Interviewer: The target is a YbgC/YbaW family acyl-CoA thioesterase from Planctomycetota: MTVAKHETSVRVRYAETDRMGIVYHGNYFQYFEIGRTEAMRSLGATYRALEERGFALAVVECAANFRAAAKYDDELRIVTIPAPAGRVRLRFDYEIWRGEKLLCEGFTVLACLREGKPVELPPEIRAMIGTA

The starting minibinder is: HRRDRRRRRRLRSLDAEEFDDGMRVTIRIRVDEDDGTVRIDITVEVPKASLMRRALDFAISLLRSIRPYDDTHIHIRVPNAEDFFHLLDDRDH

Folding the sequences together gives this model.
């Protein structure tokens, strides 16, 4: 019924910021990856396990809106929402929050491949999307 | 009609630049004439999924050289993905 929503928290480290203590734009995509990886792990659909069965997930679209800057030592909540995007594609929506302020939002779309060809999502991925 | 002619808000766009690997980059810069707010939209189209990381790294490198503005957007996509996914998507579409 409801789409699964996964949250994890990170503390912004100095290495993630510019000289003014502002998080580099590229680090938000790393925050997305952290959220996606933890969401998949918590639902039993790790990338390693998929690869051992010959599957690969390739990003074919990504986007991000940078609304407000994160700063050194901020505590950020990474919200990750898996979503269906067809039988061969998987979508993740992301939000990055500092307290009640939305700093960044975006998405990735991944295609499921085997031997370089698109294939139906394996059962553990389909279960992840169907979990509400 | 071109949006960059509106009196209340100006849109400044840079033409798309095509690279040898088929990557195309469009940069649009919008400046709010009332308060000076700047929005930077970077769109990158790549001919295949294997170039996604390179495109992302390039878009990020462009933003690193710009003063920090809070209103920015990056969108990267494979423009032929609809044909690719259309062949494989078994919904009634």
């Amino acid at each position: 019924m409801t789409v699964a929503k996964h949250e994890t928290s990170v503390r912004v480290r100095y290495a993630e910021t510019d000289r003014m203590g502002i998080v580099y734009h590229g680090n938000y995509f790393q925050y997305f990856e952290i959220g996606r990886t933890e969401a998949m792990r918590s639902l039993g659909a790790t990338y390693r396990a998929l690869e051992e069965r010959g599957f690969a997930l390739a990003v074919v679209e990504c986007a991000a809106n940078f609304r407000a800057a994160a700063k050194y030592d901020d505590e950020l909540r990474i919200v990750t929402i898996p979503a269906p995007a067809g039988r061969v594609r998987l979508r993740f929506d992301y939000e990055i929050w500092r307290g009640e302020k939305l700093l960044c939002e975006g998405f990735t779309v991944l295609a499921c491949l085997r031997e370089g060809k698109p294939v139906e999502l394996p059962p553990e991925i389909r279960a992840m999307i169907g979990t509400a | 009609h071109r949006r960059d002619r509106r009196r209340r808000r100006r849109l400044r766009s840079l033409d798309a630049e095509e690279f040898d690997d088929g990557m195309r980059v469009t940069i649009r810069i919008r400046v709010d004439e009332d308060d000076g707010t700047v929005r930077i939209d970077i769109t990158v189209e790549v001919p295949k999924a294997s170039l996604m990381r390179r495109a992302l790294d390039f878009a990020i490198s462009l933003l690193r050289s710009i003063r920090p503005y809070d209103d920015t957007h990056i969108h990267i996509r494979v423009p032929n993905a609809e044909d690719f996914f259309h062949l494989l998507d078994d919904r009634d579409h």

Every structure and binding outcome here is a computed prediction, not a measurement.

The first candidate changes the binder by Ala49→Ile and Asp70→Tyr. The alanine, in helix 1, only grazes target Val59 and Val60, and the loop aspartate hardly reaches target Phe66, Arg67 and Ala68. Would this tighten or loosen the grip?

Designer: Tighten it, the predictions say, so this becomes the working design. Ile49 rests on target Val60, and Tyr70 lies along target Arg67, Ala68 and Ala69. Larger side chains probably turn near misses into real packing, though either mutation could be responsible.

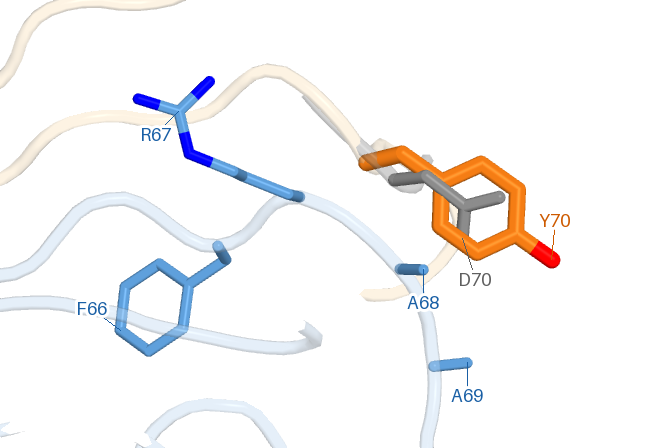
Asp70→Tyr beside target Phe66, Arg67, Ala68 and Ala69, with the old side chain gray, the new one orange and target residues blue. Throughout, dashed lines are the polar contacts of just the one model drawn; the text follows the consensus of the predictions, so the two can differ.

Interviewer: What's the verdict on Leu63→Val, Ile74→Glu and Phe85→Arg? The leucine touches target His25 and Phe66; the isoleucine, in strand 4, meets target Phe29, Ala64 and Phe66; and the phenylalanine, in helix 2, covers a patch including target Val60, Val88 and Arg89.

Designer: Unfavorable: much weaker predicted binding, with no reliable placement of the binder. Putting charges against largely nonpolar surfaces is the likely cost. The working design stands.

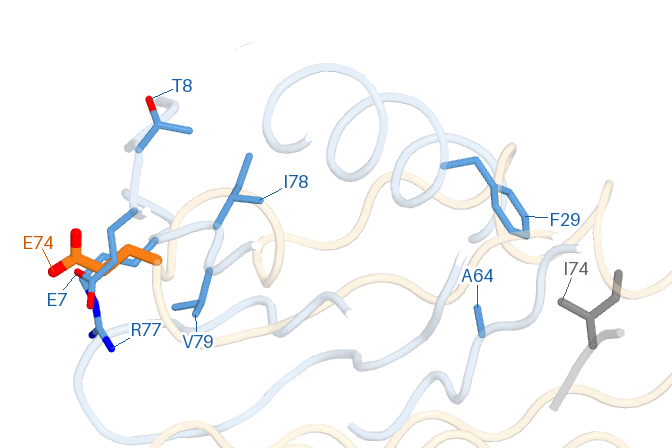
Ile74→Glu laid onto the earlier pose, with target residues including Phe29 and Ala64.

Interviewer: Binder Ile60 sits against target Gly26, while loop residue Glu82 just brushes target Arg89. Do Ile60→Val and Glu82→Gly compromise recognition?

Designer: Yes, predicted recognition suffers badly, and both are dropped. No dependable pose emerges to explain why. Valine may fill the space less well, or glycine may make the loop too flexible.

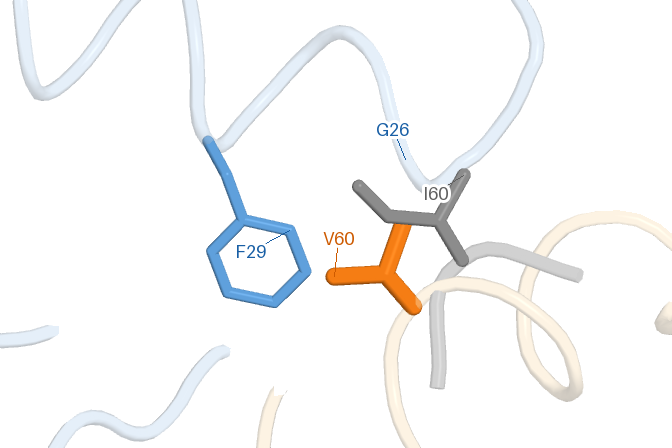
Ile60→Val laid onto the earlier pose, near target Gly26 and Phe29.

Interviewer: Binder Ile74 and Val78 form backbone hydrogen bonds with target Ala64 and Val60, respectively, and the isoleucine also touches target Phe29 and Phe66. Do Ile74→Val and Val78→Ile help or hurt?

Designer: They help in the model, and both join the working design. Val74 keeps its backbone bond and both aromatic neighbors, while Ile78 adds packing against target Val60. Binder Arg53 also gains a salt bridge to target Glu33. Redistributing bulk may let the strand settle more snugly.

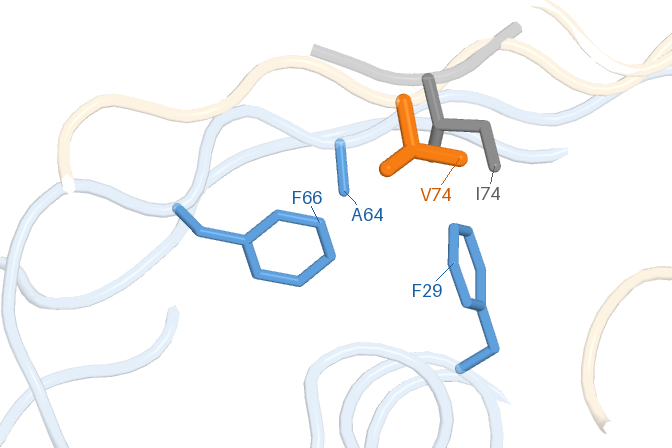
Ile74→Val with target Phe29, Ala64 and Phe66.

Interviewer: Would Val74→Tyr, Glu82→Lys and Phe84→Val tighten or loosen the grip? The valine holds those strand contacts, the glutamate lies near the like charge of target Glu61, and the phenylalanine leans on target Pro118.

Designer: Loosen it greatly, by prediction, so none is kept. The binder adopts a different pose, with Tyr74 against target Leu113 and Gly116, and neither Lys82 nor Val84 finds a steady partner. Tyrosine may be too large for the original site.

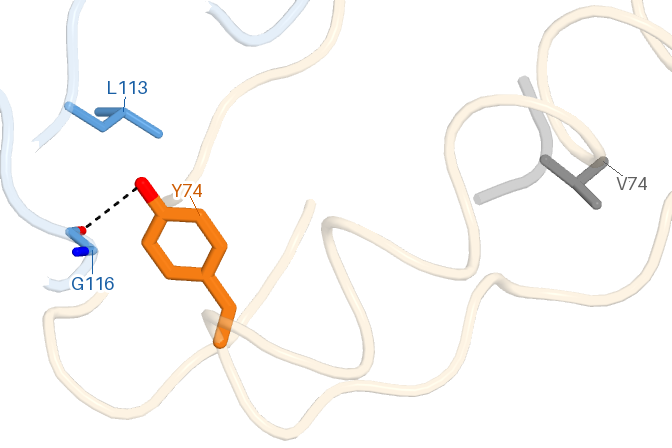
Val74→Tyr with target Leu113 and Gly116, the old binder laid onto the new pose.

Interviewer: Binder Ile49 currently touches target Leu113, binder Leu63 meets target Gly26 and Phe29, and binder Asp89 forms a salt bridge with target Arg89. What's the verdict on Ile49→Trp, Leu63→Val and Asp89→Glu?

Designer: Indifferent: no real change is predicted, and the working design stays. Trp49 spreads over target Val60, Ala111, Leu113 and Pro118, Val63 touches target His25 and Gly26, and Glu89 loses the salt bridge. Gains and losses may cancel.

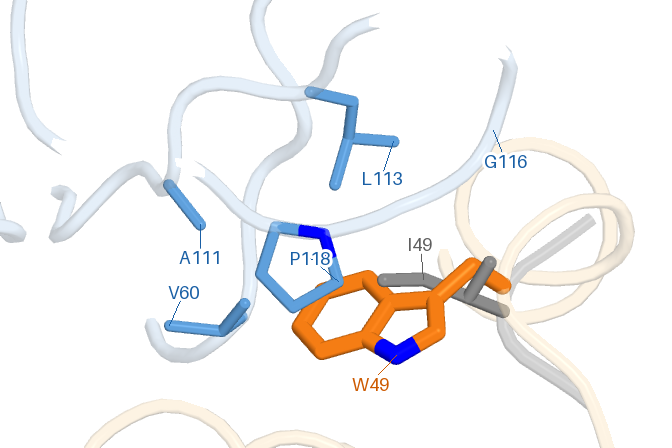
Ile49→Trp among target Val60, Ala111, Leu113, Gly116 and Pro118.

Interviewer: Do Tyr70→Phe and Phe84→Tyr compromise recognition? The tyrosine covers target His25 and Phe66 through Ala69, and the phenylalanine rests on target Pro118.

Designer: Yes, severely in the model, so neither is adopted. Phe70 loses target His25 and Phe66, Tyr84 still meets the proline, and the salt bridge to target Glu33 disappears. The added hydroxyl at binder position 84 may be poorly accommodated, but these contacts don't clearly explain so large a drop.

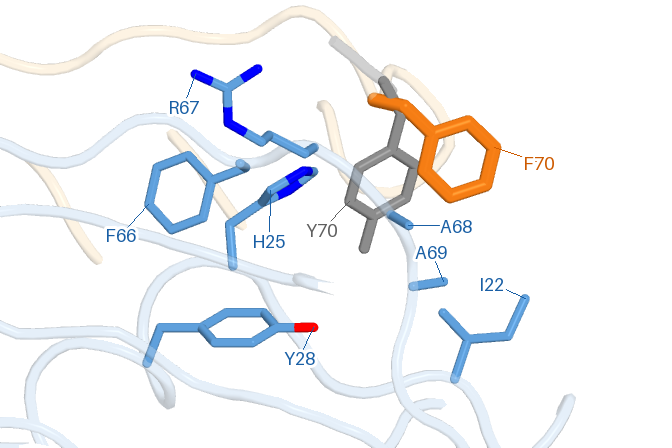
Tyr70→Phe with target Ile22, His25, Tyr28 and Phe66 through Ala69.

Interviewer: Do Arg53→Lys, Ala81→Lys and Phe84→Gln help or hurt? The arginine pairs with target Glu33, the loop alanine skims target Val60, and the phenylalanine contacts target Pro118.

Designer: They hurt predicted binding greatly and are discarded. The binder's placement is too uncertain to read contacts from. Trading a nonpolar ring for glutamine could unsettle helix 2, though either lysine might contribute.

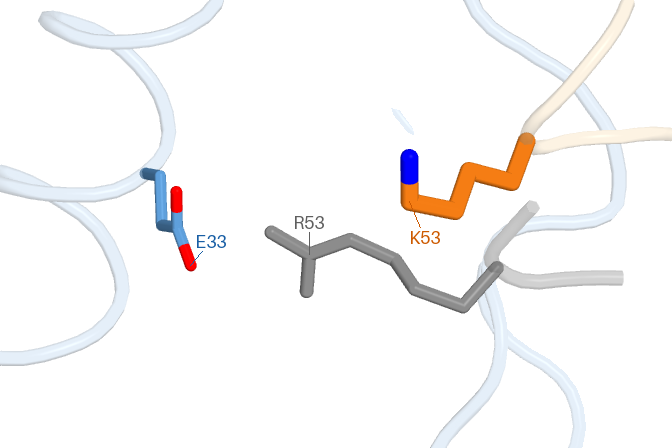
Arg53→Lys with target Glu33.

Interviewer: In helix 1, Leu63 lies against target Gly26 and Phe29, and Arg64 against target Tyr24. Would Leu63→Asp and Arg64→His tighten or loosen the grip?

Designer: The computed grip loosens sharply, leaving the working design unchanged. Asp63 hydrogen-bonds to target His25, but His64 has no lasting contact. The new bonding may not repay the cost of stripping water from a carboxylate.

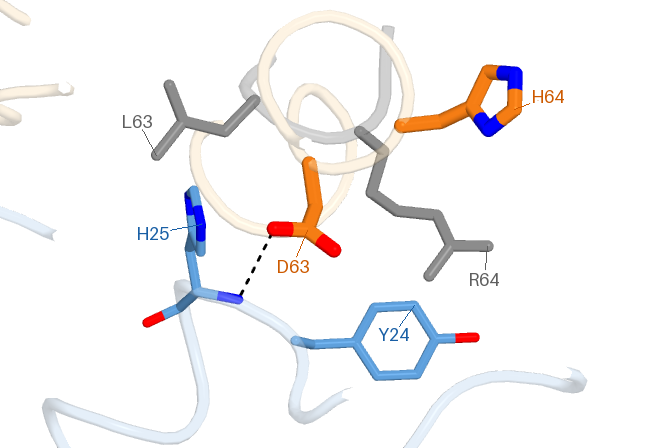
Leu63→Asp and Arg64→His with target Tyr24 and His25, the old binder laid onto the new pose.

Interviewer: What's the verdict on Arg53→Lys, Ile78→Ala and Leu88→Trp? The arginine bridges to target Glu33, the isoleucine presses on target Val60, and the leucine, in helix 2, touches target Val88 and Pro118.

Designer: Unfavorable: weaker binding is expected, so none carries forward. Lys53 loses the bridge, Ala78 keeps only its backbone bond, and Trp88 retains only the proline. Each gives up a contact, which plausibly adds up to the decline.

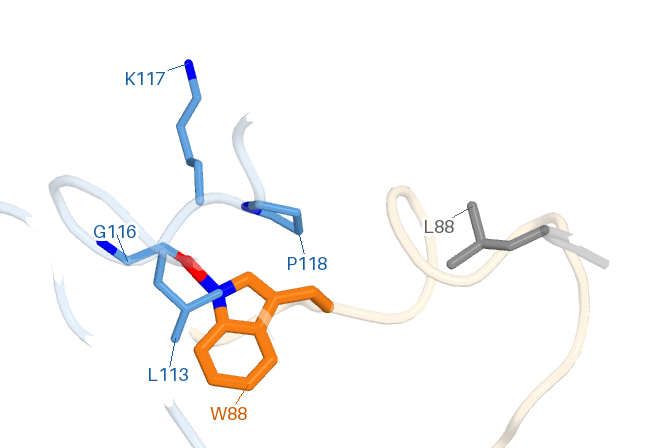
Leu88→Trp with target Leu113, Gly116, Lys117 and Pro118, the old binder laid onto the new pose.

Interviewer: Do Met52→Ala, Arg53→Asn and Arg64→Asn, all in helix 1, compromise recognition? The methionine covers target Ala58 and Val60, and the arginines engage target Glu33 and Tyr24, respectively.

Designer: No, predicted recognition improves, and this becomes the working design. Asn53 hydrogen-bonds to the backbone of target Leu57 and Val59. Asn64 stays against target Tyr24 and bonds to target Asn27 and the backbone of Gly26. Ala52 makes only glancing contact. Short amides seem well suited to these backbone groups, and removing methionine may give them room, but no mutation is tested alone.

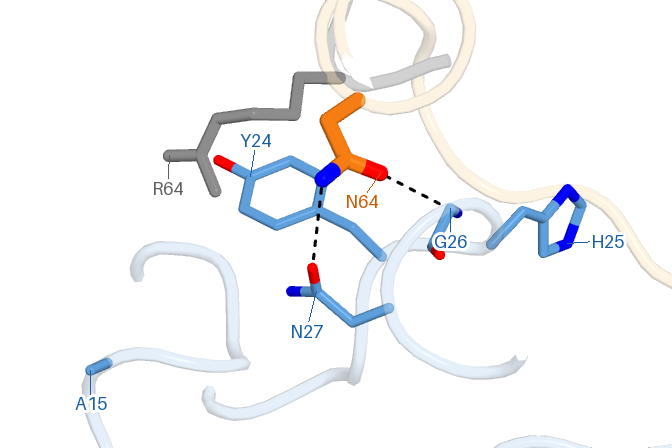
Arg64→Asn with target Ala15, Tyr24, His25, Gly26 and Asn27.

Interviewer: In the binder's loop, Tyr69 bonds through its backbone to target His25, and Tyr70 covers target His25 and Phe66 through Ala69. Do Tyr69→Phe and Tyr70→Phe help or hurt?

Designer: Neither, as modelled, so the tyrosines stay. Phe69 preserves the backbone bond, and Phe70 keeps its neighbors and adds target Ile22. Both hydroxyls look dispensable. That casts suspicion on Phe84→Tyr in the earlier pairing, although the working design has since changed.

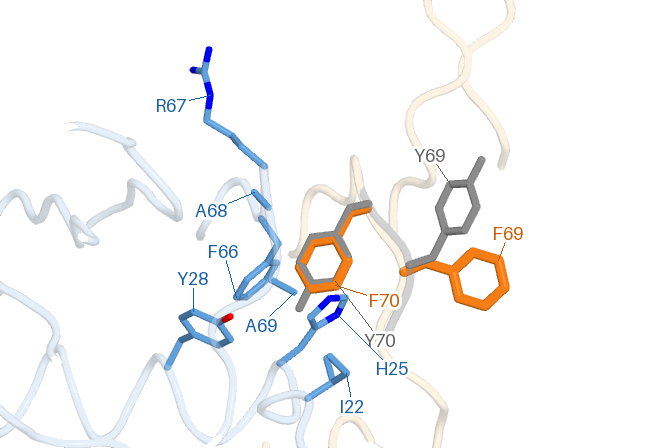
Tyr69→Phe and Tyr70→Phe with target Ile22, His25, Tyr28 and Phe66 through Ala69.

Interviewer: Would Phe84→Leu and Leu88→Ile tighten or loosen the grip? These helix 2 residues now touch target Pro118 and Arg89, respectively.

Designer: Likely neither, according to the prediction, and the working design holds. Neither replacement contacts the target steadily, which suggests those contacts matter little here, at least while both side chains remain nonpolar.

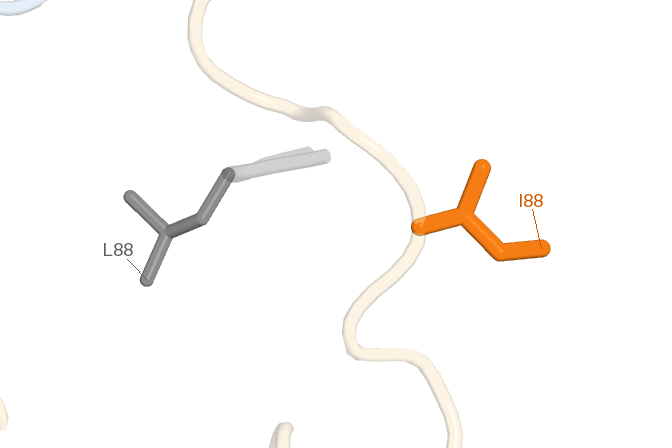
Leu88→Ile, the old binder laid onto the new pose, with no target residue close enough to draw.

Interviewer: What's the verdict on Arg8→His and Leu56→His? The loop arginine has no stable target partner, while the leucine, in helix 1, sits on target Val59.

Designer: Indifferent: computed binding is about the same, and neither is retained. His8 is equally unengaged, and His56 still meets target Val59. Its ring can apparently stand in for leucine's surface.

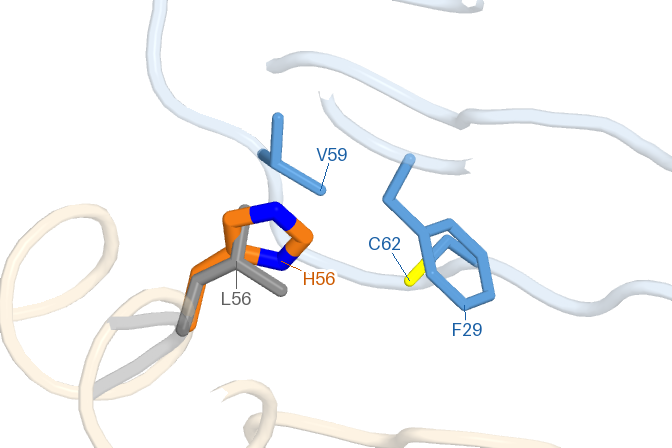
Leu56→His with target Phe29, Val59 and Cys62.

Interviewer: Do Leu63→Tyr, Arg77→Phe and Asp92→Ser compromise recognition? The leucine touches target Gly26, the strand arginine grazes target Val60 and Glu61, and the aspartate, near the binder's end, forms a salt bridge with target Arg87.

Designer: Yes, modelled recognition is far poorer, and all are set aside. Tyr63 bonds to target His25 and Phe77 lies against target Glu61, but Ser92 loses the bridge. Binder Asn64 also loses its packing and its bond to target Asn27, perhaps displaced by the bulky tyrosine next door.

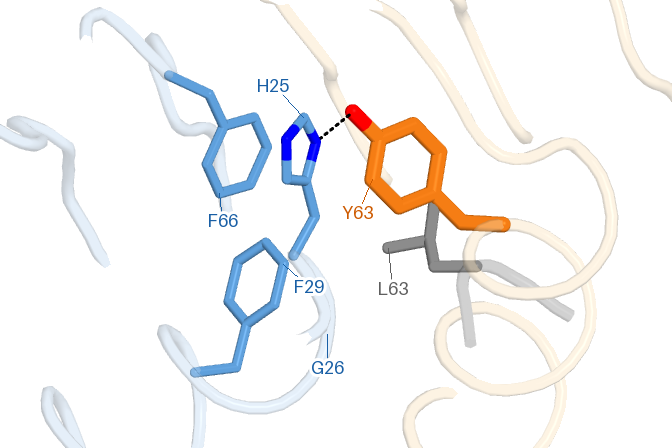
Leu63→Tyr with target His25, Gly26, Phe29 and Phe66.

Interviewer: Binder Ser50, in helix 1, scarcely reaches target Leu113 and Gly116, and binder Leu56 rests on target Val59. Do Ser50→Ala and Leu56→His help or hurt?

Designer: Neither, by prediction, so the working design is unchanged. Ala50 settles against target Gly116, and His56 again keeps the valine contact, while binder Ile76 loses target Phe29. Both mutated positions seem to tolerate these swaps.

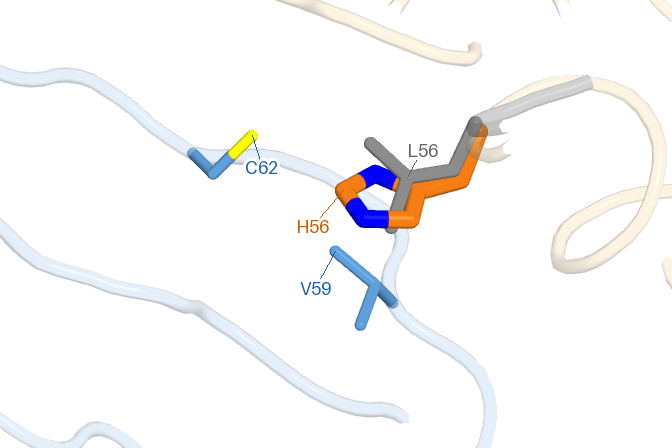
Leu56→His with target Val59 and Cys62.

Interviewer: Would Asn64→Asp and Ile78→Leu tighten or loosen the grip? The asparagine engages target Tyr24, Gly26 and Asn27, and the isoleucine holds target Val60.

Designer: Loosen it substantially, in the model, so neither is taken up. Asp64 keeps only a bond to the backbone of target Gly26, while Leu78 preserves the valine contacts. Losing the amide's hydrogen-bond donor is a plausible cause, though leucine's different branching may also matter, since binder Ile49 slips off target Val60.

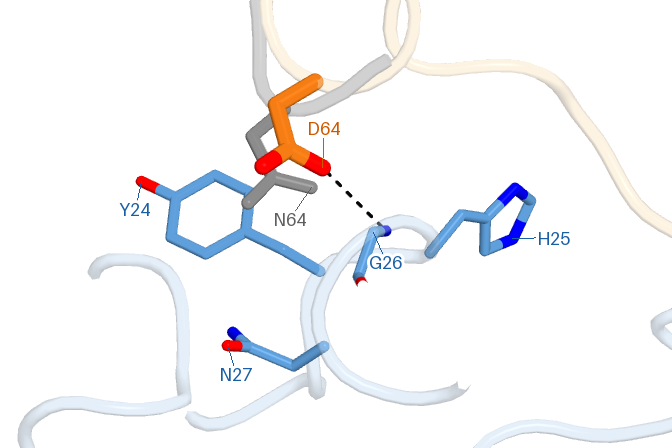
Asn64→Asp with target Tyr24, His25, Gly26 and Asn27.

Interviewer: What's the verdict on Leu63→Glu and Asp92→His? The leucine contacts target Gly26, and the aspartate pairs with target Arg87.

Designer: Unfavorable: weaker predicted binding, and both are left behind. Glu63 bonds to target His25 and Gly26, but His92 loses the salt bridge and binder Asn64 loses its bond to target Asn27. Again, new polar contacts at binder position 63 may come at a neighbor's expense.

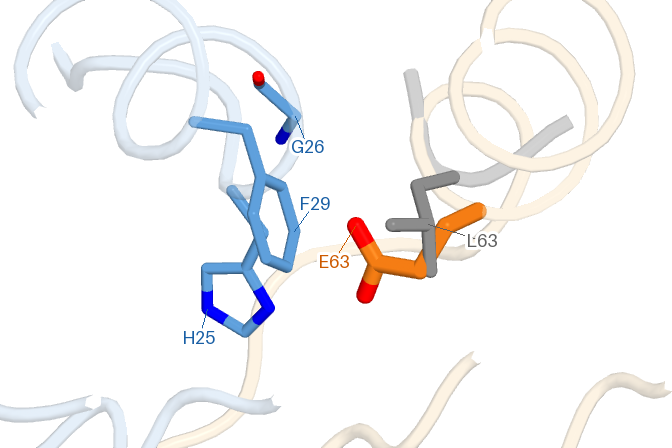
Leu63→Glu with target His25, Gly26 and Phe29.

Interviewer: Which design comes out best overall?

Designer: The working design carrying Ala49→Ile, Met52→Ala, Arg53→Asn, Arg64→Asn, Asp70→Tyr, Ile74→Val and Val78→Ile. It is predicted to bind far better than the start, with a confidently modelled interface.

Its sequence is: HRRDRRRRRRLRSLDAEEFDDGMRVTIRIRVDEDDGTVRIDITVEVPKISLANRALDFAISLLNSIRPYYDTHVHIRIPNAEDFFHLLDDRDH

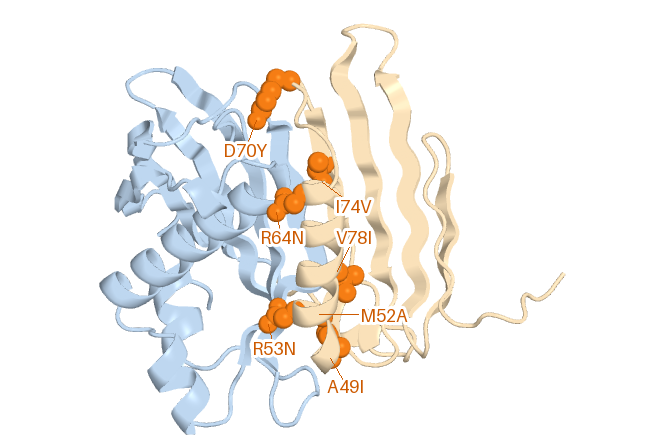
The final complex, with the target pale blue, the binder pale orange and side chains that differ from the start as orange spheres.

Interviewer: What does this target want from a binder?

Designer: The predictions favor a strand whose backbone pairs with target Phe66, Ala64, Cys62 and Val60, through binder positions 72, 74, 76 and 78. Modest nonpolar side chains suit it, with valine at 74 and isoleucine at 76 and 78. Just before the strand, they favor an aromatic ring at 70, either tyrosine or phenylalanine, over target Phe66 through Ala69.

Along the binder's helix 1, they favor nonpolar packing at 49, 60 and 63, a small residue at 52, and asparagines at 53 and 64 that reach the target's backbone. Aspartate at 92, opposite target Arg87, looks worth keeping, while binder position 56 accepts histidine.

They disfavor candidates with acidic residues or tyrosine at binder positions 63 or 74, polar groups at 84 or 85, or aspartate or histidine at 64. Those mutations all come in combination with others, so each warning is an inference. Throughout, an added contact is no guarantee of better predicted binding, especially when an existing one is lost.